# A Helical Minibinder for a Bacterial Pleckstrin Homology Domain

A leucine in a glycine-rich loop is the landmark of this site on a bacterial Pleckstrin homology domain-containing protein. The site also includes an arginine, several lysines and a leucine-rich helix, and the binder is an 89-residue chain with four helices. Binding was never measured; every structure and outcome here is a computed prediction.

Target: MGLLDSLLGNASEVNLEELADELGPILADNEELHLAYKLIRDMFVFTNKRLILIDKQGLTGKKVSYHSIPYKAITHFEVETAGRFDMDSELKLWISGQDKPLVKELKKGTDVVGIQKTIANFML

Starting binder: SSLFDRAIDAYEASPEAFSAEMDAIKDEVRAIVAPELAALFLDALDELEDLFNAVAAAGGDDYPESVLRRRNELEHTLYDLVYEYVQQQ

Backbone model:
Amino acid sequence: MGLLDSLLGNASEVNLEELADELGPILADNEELHLAYKLIRDMFVFTNKRLILIDKQGLTGKKVSYHSIPYKAITHFEVETAGRFDMDSELKLWISGQDKPLVKELKKGTDVVGIQKTIANFML
Amino acid sequence: SSLFDRAIDAYEASPEAFSAEMDAIKDEVRAIVAPELAALFLDALDELEDLFNAVAAAGGDDYPESVLRRRNELEHTLYDLVYEYVQQQ
């Protein structure tokens, strides 16, 4: 209801039906969305086939990057927290064929445990 | 939609719409956020507005990476302040 409640971008709630409609044109045959986690400018979208990293770029976020990562291509990942589990964390994903990991900041209020479990469930 | 979406939509529309929307957002903060926390919100919003206005004055599309870095920092600061506000409710 209030202005500020919406500023978190509903870190714990993503409308999967609306997202599925938006992403439908780029989904493969028999591909279904399972989970999504919204960050400040990024979104992690988990399908039965791949992880799609959606990243809004530039000053206004007009340019959007869709980075598709087959689960088999994730060789390992790391989550590092600043101390307590209610603090900011950093996720690193190592992708086969790339020298440097992808690095994503997970702000306090993000379901860091859920993201870790979901990555593990799909990659193993 | 988020406060950022409102600000961005107004920025895209015109300098006048942006100024008016930023003022409206600041007024909403003053109305619902306790003074100490509100001051931090307003400082961040003022700097974000100044940053966007400087980019617009320079032509809009050609800005150094430090602008993006600072915009990201301000967005993270505002996120933290919203998180604190919500926790206090």

Each design edits the current lead, which is initially the starting binder.

## Design 1: F41I and H76D

Binder Phe41, in helix 3, packs against target Leu4, and His76, in helix 4, against target Ile40. If you make both edits, predicted binding goes up, and this becomes the current lead. Ile41 has no stable contact, while Asp76 forms a salt bridge with target Arg41. That pairing plausibly outweighs having target Glu105 nearby, though neither edit is tested alone.

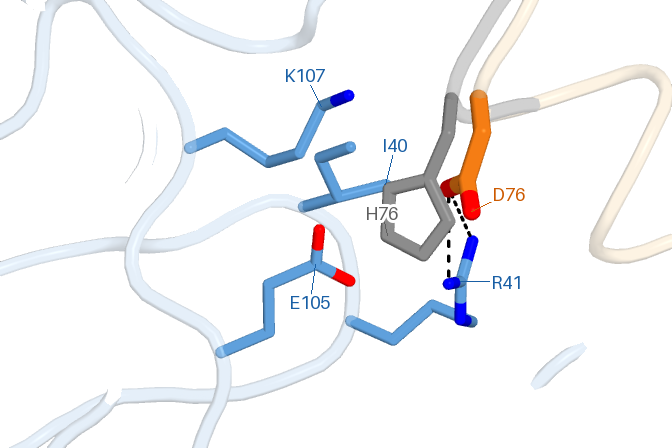
H76D with target Ile40, Arg41, Glu105 and Lys107, showing the old side chain in gray, the new in orange and target residues in blue. Only one of the repeated predictions is pictured each time, with dashes for its possible hydrogen bonds; only those that persist from model to model count as bonds in the text.

## Design 2: L68E and Y83F

In helix 4, Leu68 touches target Gly58, and Tyr83 lies against target Lys108 and Gly109. If the binder takes on these edits, its engagement will likely be enhanced, so both are carried forward. Glu68 hydrogen-bonds to the Gly58 backbone, and Phe83 also reaches target Phe85 and Asp86. Either change might contribute.

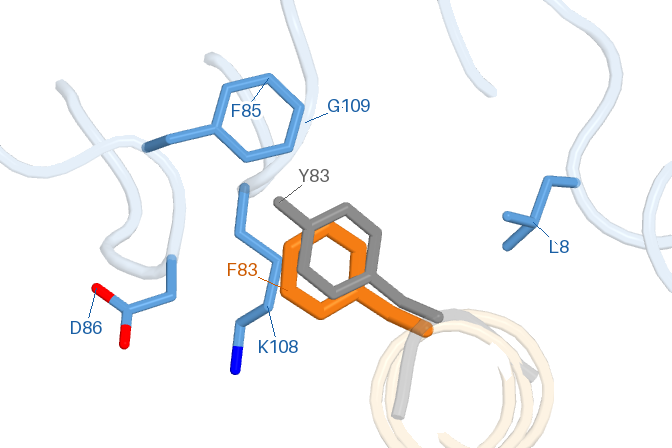
Y83F with target Phe85, Asp86, Lys108 and Gly109.

## Design 3: E75Y, V82M and F83W

Along helix 4, Glu75 pairs with target Arg41, Val82 meets target Leu4, Leu7 and Leu8, and Phe83 covers its broadened patch. For this variant, predicted binding strength shrinks sharply. Tyr75 loses the salt bridge, Met82 loses Leu8, and Trp83 loses target Phe85 and Asp86. The larger side chains appear to fit less well.

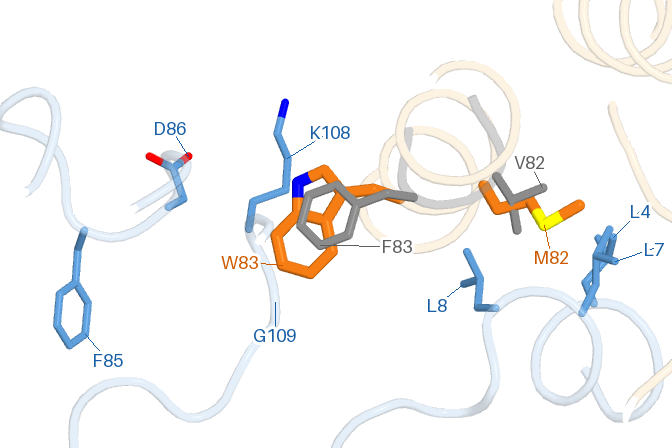
F83W and V82M with target Leu4, Leu7, Leu8, Lys108 and Gly109.

## Design 4: L3N, I8E and D76F

In helix 1, Leu3 touches target Leu3 and Leu7, and Ile8 touches target Thr60; Asp76 pairs with target Arg41. The variant's predicted affinity decreases greatly. Asn3 disengages, and Phe76 trades its salt bridge for packing on target Ile40, Glu105 and Lys107. Glu8 picks up Arg41, apparently without compensating.

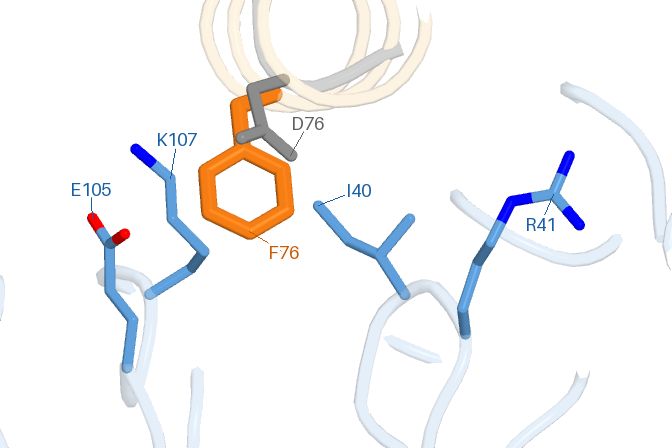
D76F with target Ile40, Arg41, Glu105 and Lys107.

## Design 5: F52L and E75K

Phe52, in helix 3, rests on target Leu59, while Glu75 contacts target Ile40 and Arg41. The edited interface is likely far worse than the current lead's. No reliable bound arrangement emerges, so contacts cannot explain the result, although a lysine facing Arg41 could be repelled.

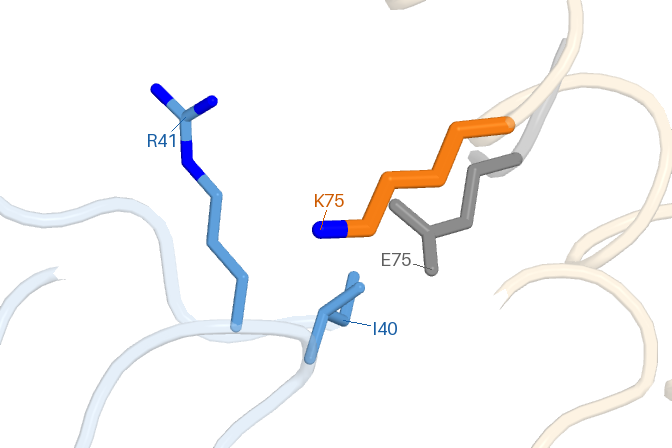
E75K with target Ile40 and Arg41.

## Design 6: Y11W and Y79F

Tyr11, in helix 1, touches target Leu59 and Thr60. Tyr79, in helix 4, packs against target Leu8, Ile40, Lys107 and Lys108, and hydrogen-bonds to the Lys108 backbone. For this binder, the pair is predicted to be roughly binding-neutral, and the current lead stays. Both new rings keep their packing partners, suggesting that the hydrogen bond Phe79 loses is dispensable.

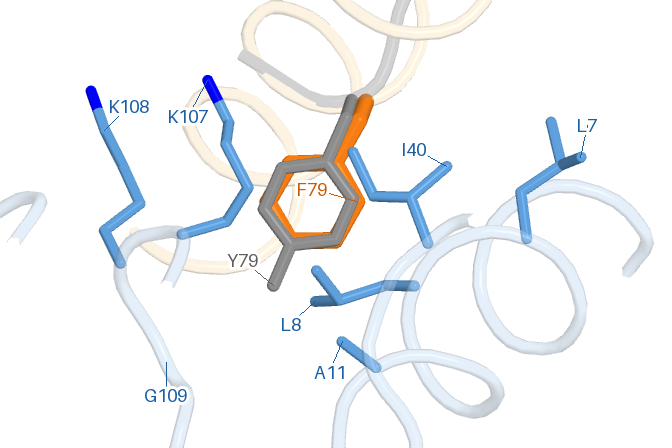
Y79F with target Leu8, Ile40, Lys107 and Lys108.

## Design 7: F4M, I8V and E12L

In helix 1, Phe4 has no stable target contact, Ile8 touches target Thr60, and Glu12 forms a salt bridge with target Lys62. If you make these edits, computed binding goes up, giving a new current lead. Met4 remains unengaged, Val8 keeps Thr60, and Leu12 packs on both Thr60 and Lys62. Nonpolar contact may serve better here than the charge pair, though the credit cannot be divided.

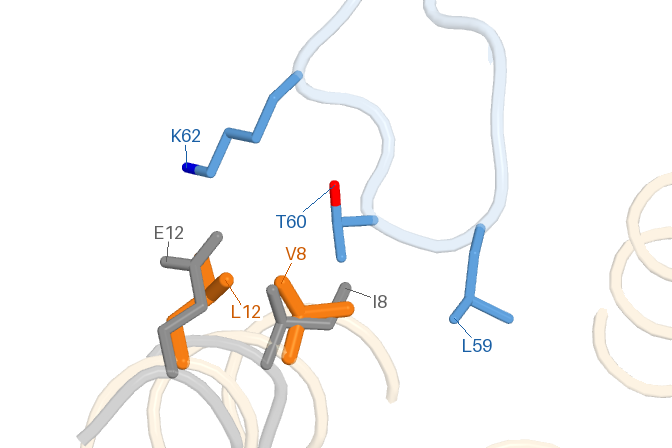
I8V and E12L with target Leu59, Thr60 and Lys62.

## Design 8: I32T and E75R

Ile32, in helix 2, touches target Leu3, and Glu75 pairs with target Arg41. If the binder takes on both edits, its engagement will likely be severely impaired. Thr32 shifts to target Leu4, and Arg75 sets a positive charge beside Arg41. With the tyrosine and lysine variants, this suggests that position 75 needs its acid.

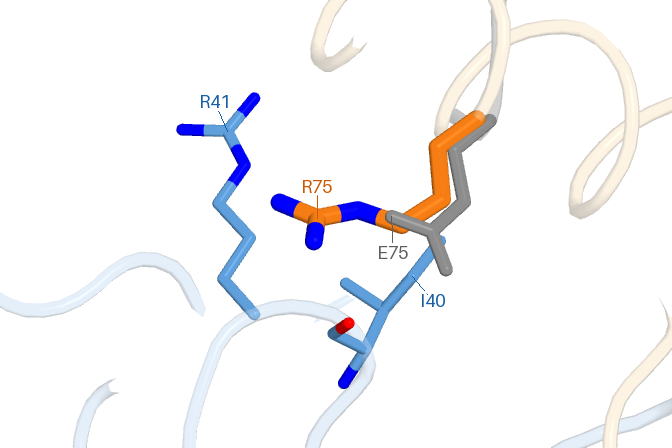
E75R with target Ile40 and Arg41.

## Design 9: L3M, V29Y and R71D

Binder Leu3 contacts target Ser6 and Leu7, and Val29, in helix 2, grazes target Leu3. Arg71, in helix 4, packs on target Leu59 and hydrogen-bonds to its backbone, despite lying near target Arg41. For this variant, modelled binding strength shrinks markedly. Met3 and Tyr29 pack on target Leu3, but the backbone bonds to Ser6 and Leu59 disappear. Relieving the charge repulsion seemingly cannot offset such losses.

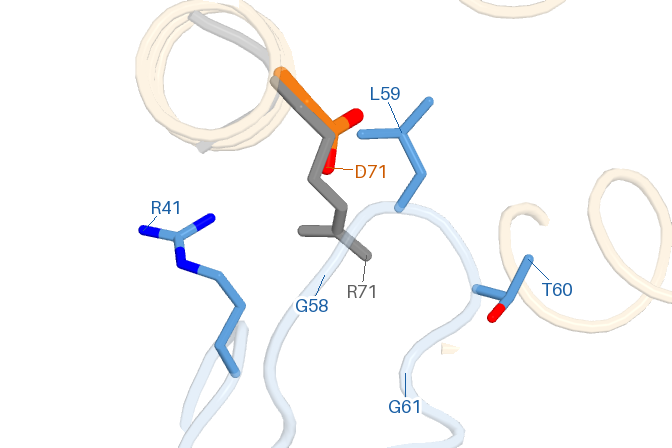
R71D with target Arg41, Gly58 and Leu59.

## Design 10: N72Q, V82W and F83D

In helix 4, Asn72 hydrogen-bonds to target Arg41, Val82 meets target Leu7 and Leu8, and Phe83 lies on target Lys108 and Gly109. The variant's expected affinity decreases steeply. Gln72 disengages, Trp82 keeps only Leu7, and Asp83 merely brushes Lys108. The damage is probably spread along the helix.

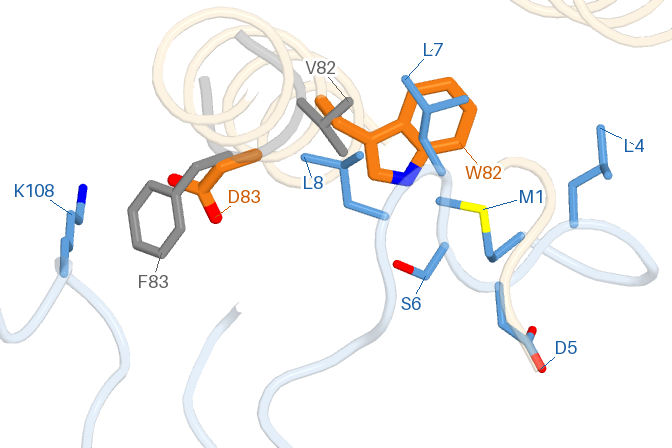
V82W and F83D with target Leu7, Leu8 and Lys108.

## Design 11: F52W and Y63N

Phe52 and Tyr63, in the loop before helix 4, both pack on target Leu59, and Tyr63 also hydrogen-bonds to its backbone. The resulting interface is likely much worse than the current lead's. Trp52 retains contact, but Asn63 only skims the target loop, and binder Tyr11 loses Leu59. The aromatic enclosure of this leucine appears to open.

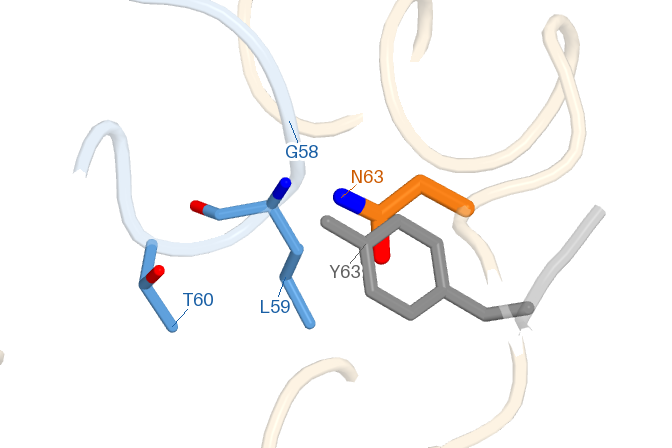
Y63N with target Gly58, Leu59 and Thr60.

## Design 12: Y11S and L12E

Tyr11 covers target Leu59 and Thr60, while Leu12 covers target Thr60 and Lys62. For this binder, the edits strongly hinder predicted binding. Ser11 makes no lasting contact, and Glu12 hardly reaches Lys62. Since earlier leads carry Glu12, losing the ring probably adds to the cost of that reversion.

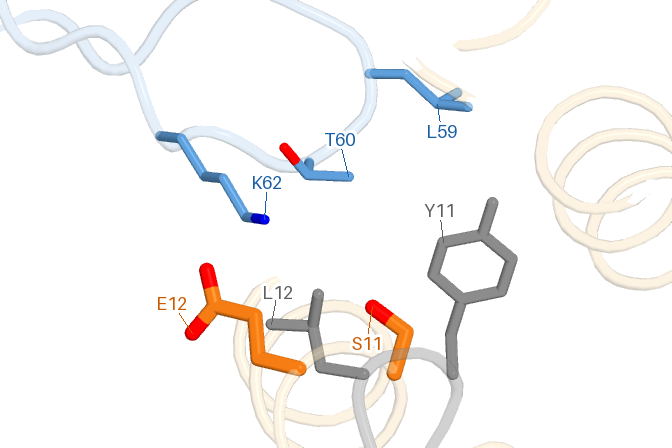
L12E and Y11S with target Leu59, Thr60 and Lys62.

## Design 13: L12A and R71W

Leu12 lies on target Thr60 and Lys62, and Arg71 bonds to the backbone of target Leu59. If you make these edits, predicted binding goes down substantially. Ala12 loses its contacts, while Trp71, like aspartate before it, touches Leu59 without the hydrogen bond. Arginine's long reach and donor groups may be hard to replace.

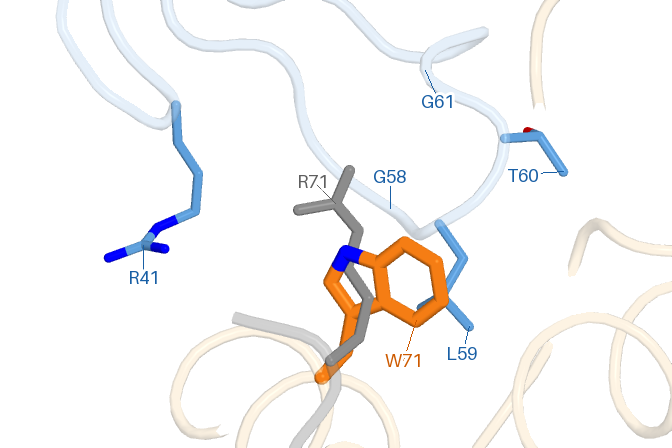
R71W with target Arg41, Gly58 and Leu59.

## Design 14: E68Y and F83A

Glu68 hydrogen-bonds to target Gly58, and Phe83 packs on target Lys108 and Gly109. If the binder takes on this pair, its engagement will likely be badly impaired. Tyr68 touches target Gln57 and Gly58 without the bond, Ala83 disengages, and binder Tyr79 loses packing on Lys108. Removing the ring at 83 is a plausible cause.

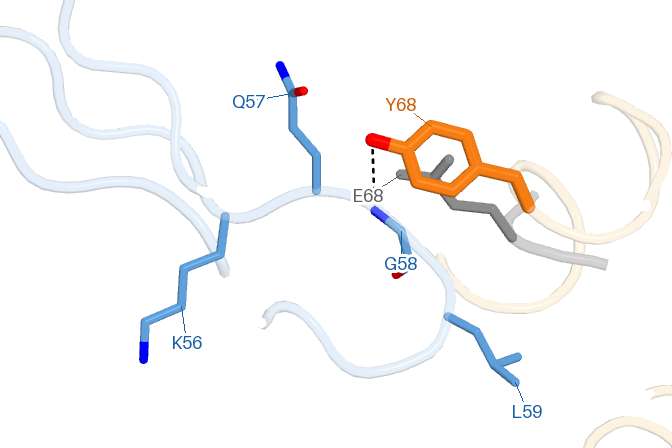
E68Y with target Gln57 and Gly58.

## Design 15: V8I and Y63E

Val8 touches target Thr60, and Tyr63 grips target Leu59. For this variant, computed binding strength shrinks considerably. Both replacements keep these contacts, including the backbone hydrogen bond, but binder Glu68 loses target Gly58. Earlier leads tolerate Ile8, so suspicion falls on Glu63, a charged substitute for a ring beside a hydrophobic residue.

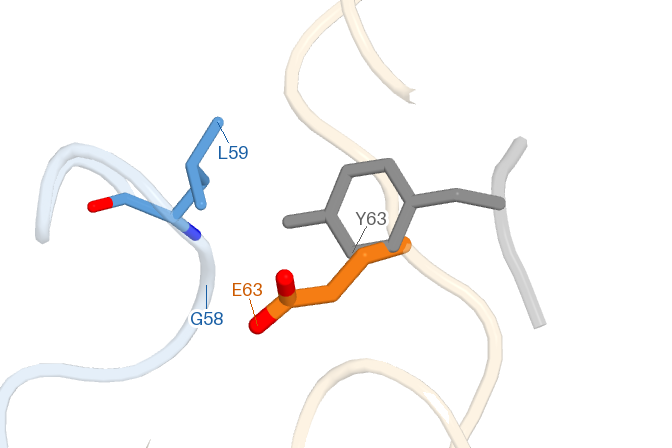
Y63E with target Gly58 and Leu59.

## Design 16: E68P and F83Y

Glu68 bonds to target Gly58, while Phe83 rests on target Lys108 and Gly109. The variant's predicted affinity is essentially maintained, and the current lead stays. Pro68 touches Gly58 without a hydrogen bond, and Tyr83 packs as phenylalanine does. Neither that bond nor the choice between these rings seems decisive, leaving the gain in design 2 without a simple explanation.

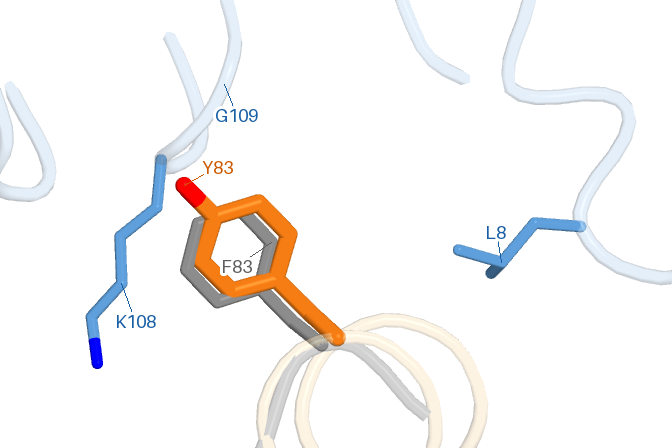
F83Y with target Leu8, Lys108 and Gly109.

## Design 17: I32T, N72T and V82T

Ile32 touches target Leu3, Asn72 hydrogen-bonds to target Arg41, and Val82 meets target Leu7 and Leu8. The edited interface is likely worse than the current lead's. Thr32 keeps its contact, but Thr72 loses the hydrogen bond and Thr82 loses Leu8. Polar hydroxyls probably suit the target's leucines poorly.

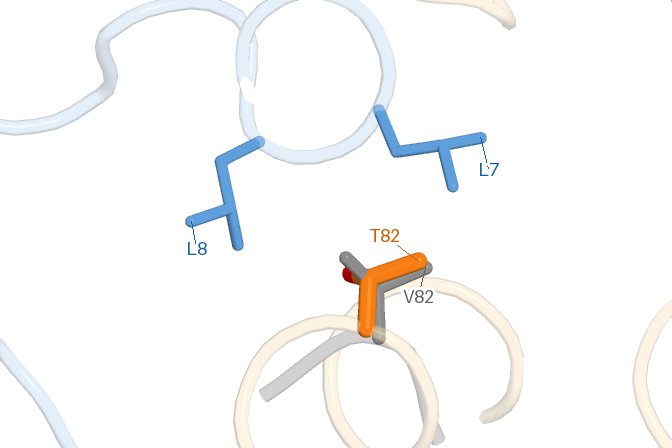
V82T with target Leu7 and Leu8.

## What the target asks of a binder

Design 7 is the best overall, carrying F4M, I8V, E12L, F41I, L68E, H76D and Y83F. Its interface is modelled with confidence, and it is predicted to bind far better than the starting binder.

Final binder: SSLMDRAVDAYLASPEAFSAEMDAIKDEVRAIVAPELAALILDALDELEDLFNAVAAAGGDDYPESVERRRNELEDTLYDLVFEYVQQQ

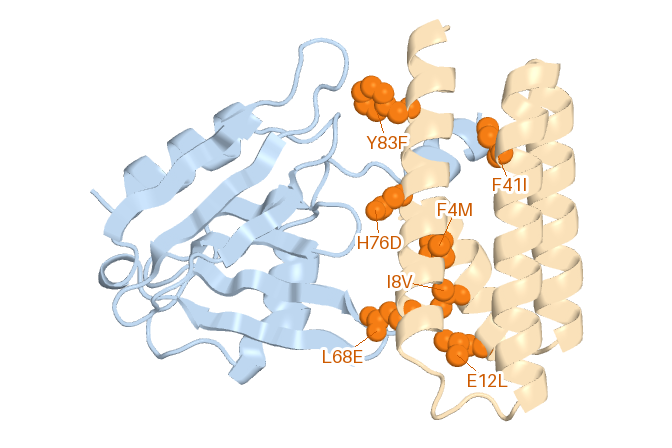
The final complex, with the target in pale blue, the binder in pale orange and side chains that differ from the start as orange spheres.

Because edits come in groups, individual preferences remain inferences. Around target Leu59, the predictions favor aromatic rings at binder positions 11, 52 and 63, with Arg71 bonding to the target backbone. Binder Val8 and Leu12 add nonpolar cover at target Thr60 and Lys62.

At target Arg41, they favor acids at binder positions 75 and 76 and asparagine at 72, while binder Asp80 pairs with target Lys107. Phenylalanine or tyrosine suits binder positions 79 and 83, beside target Lys108. The target's leucine-rich helix is best met by modest aliphatic residues such as binder Leu3, Ile32 and Val82.

The predictions disfavor positive charge at binder position 75, bulky or polar residues at 82, replacing Arg71, and exchanging the rings at 11, 63 or 83 for small or acidic side chains.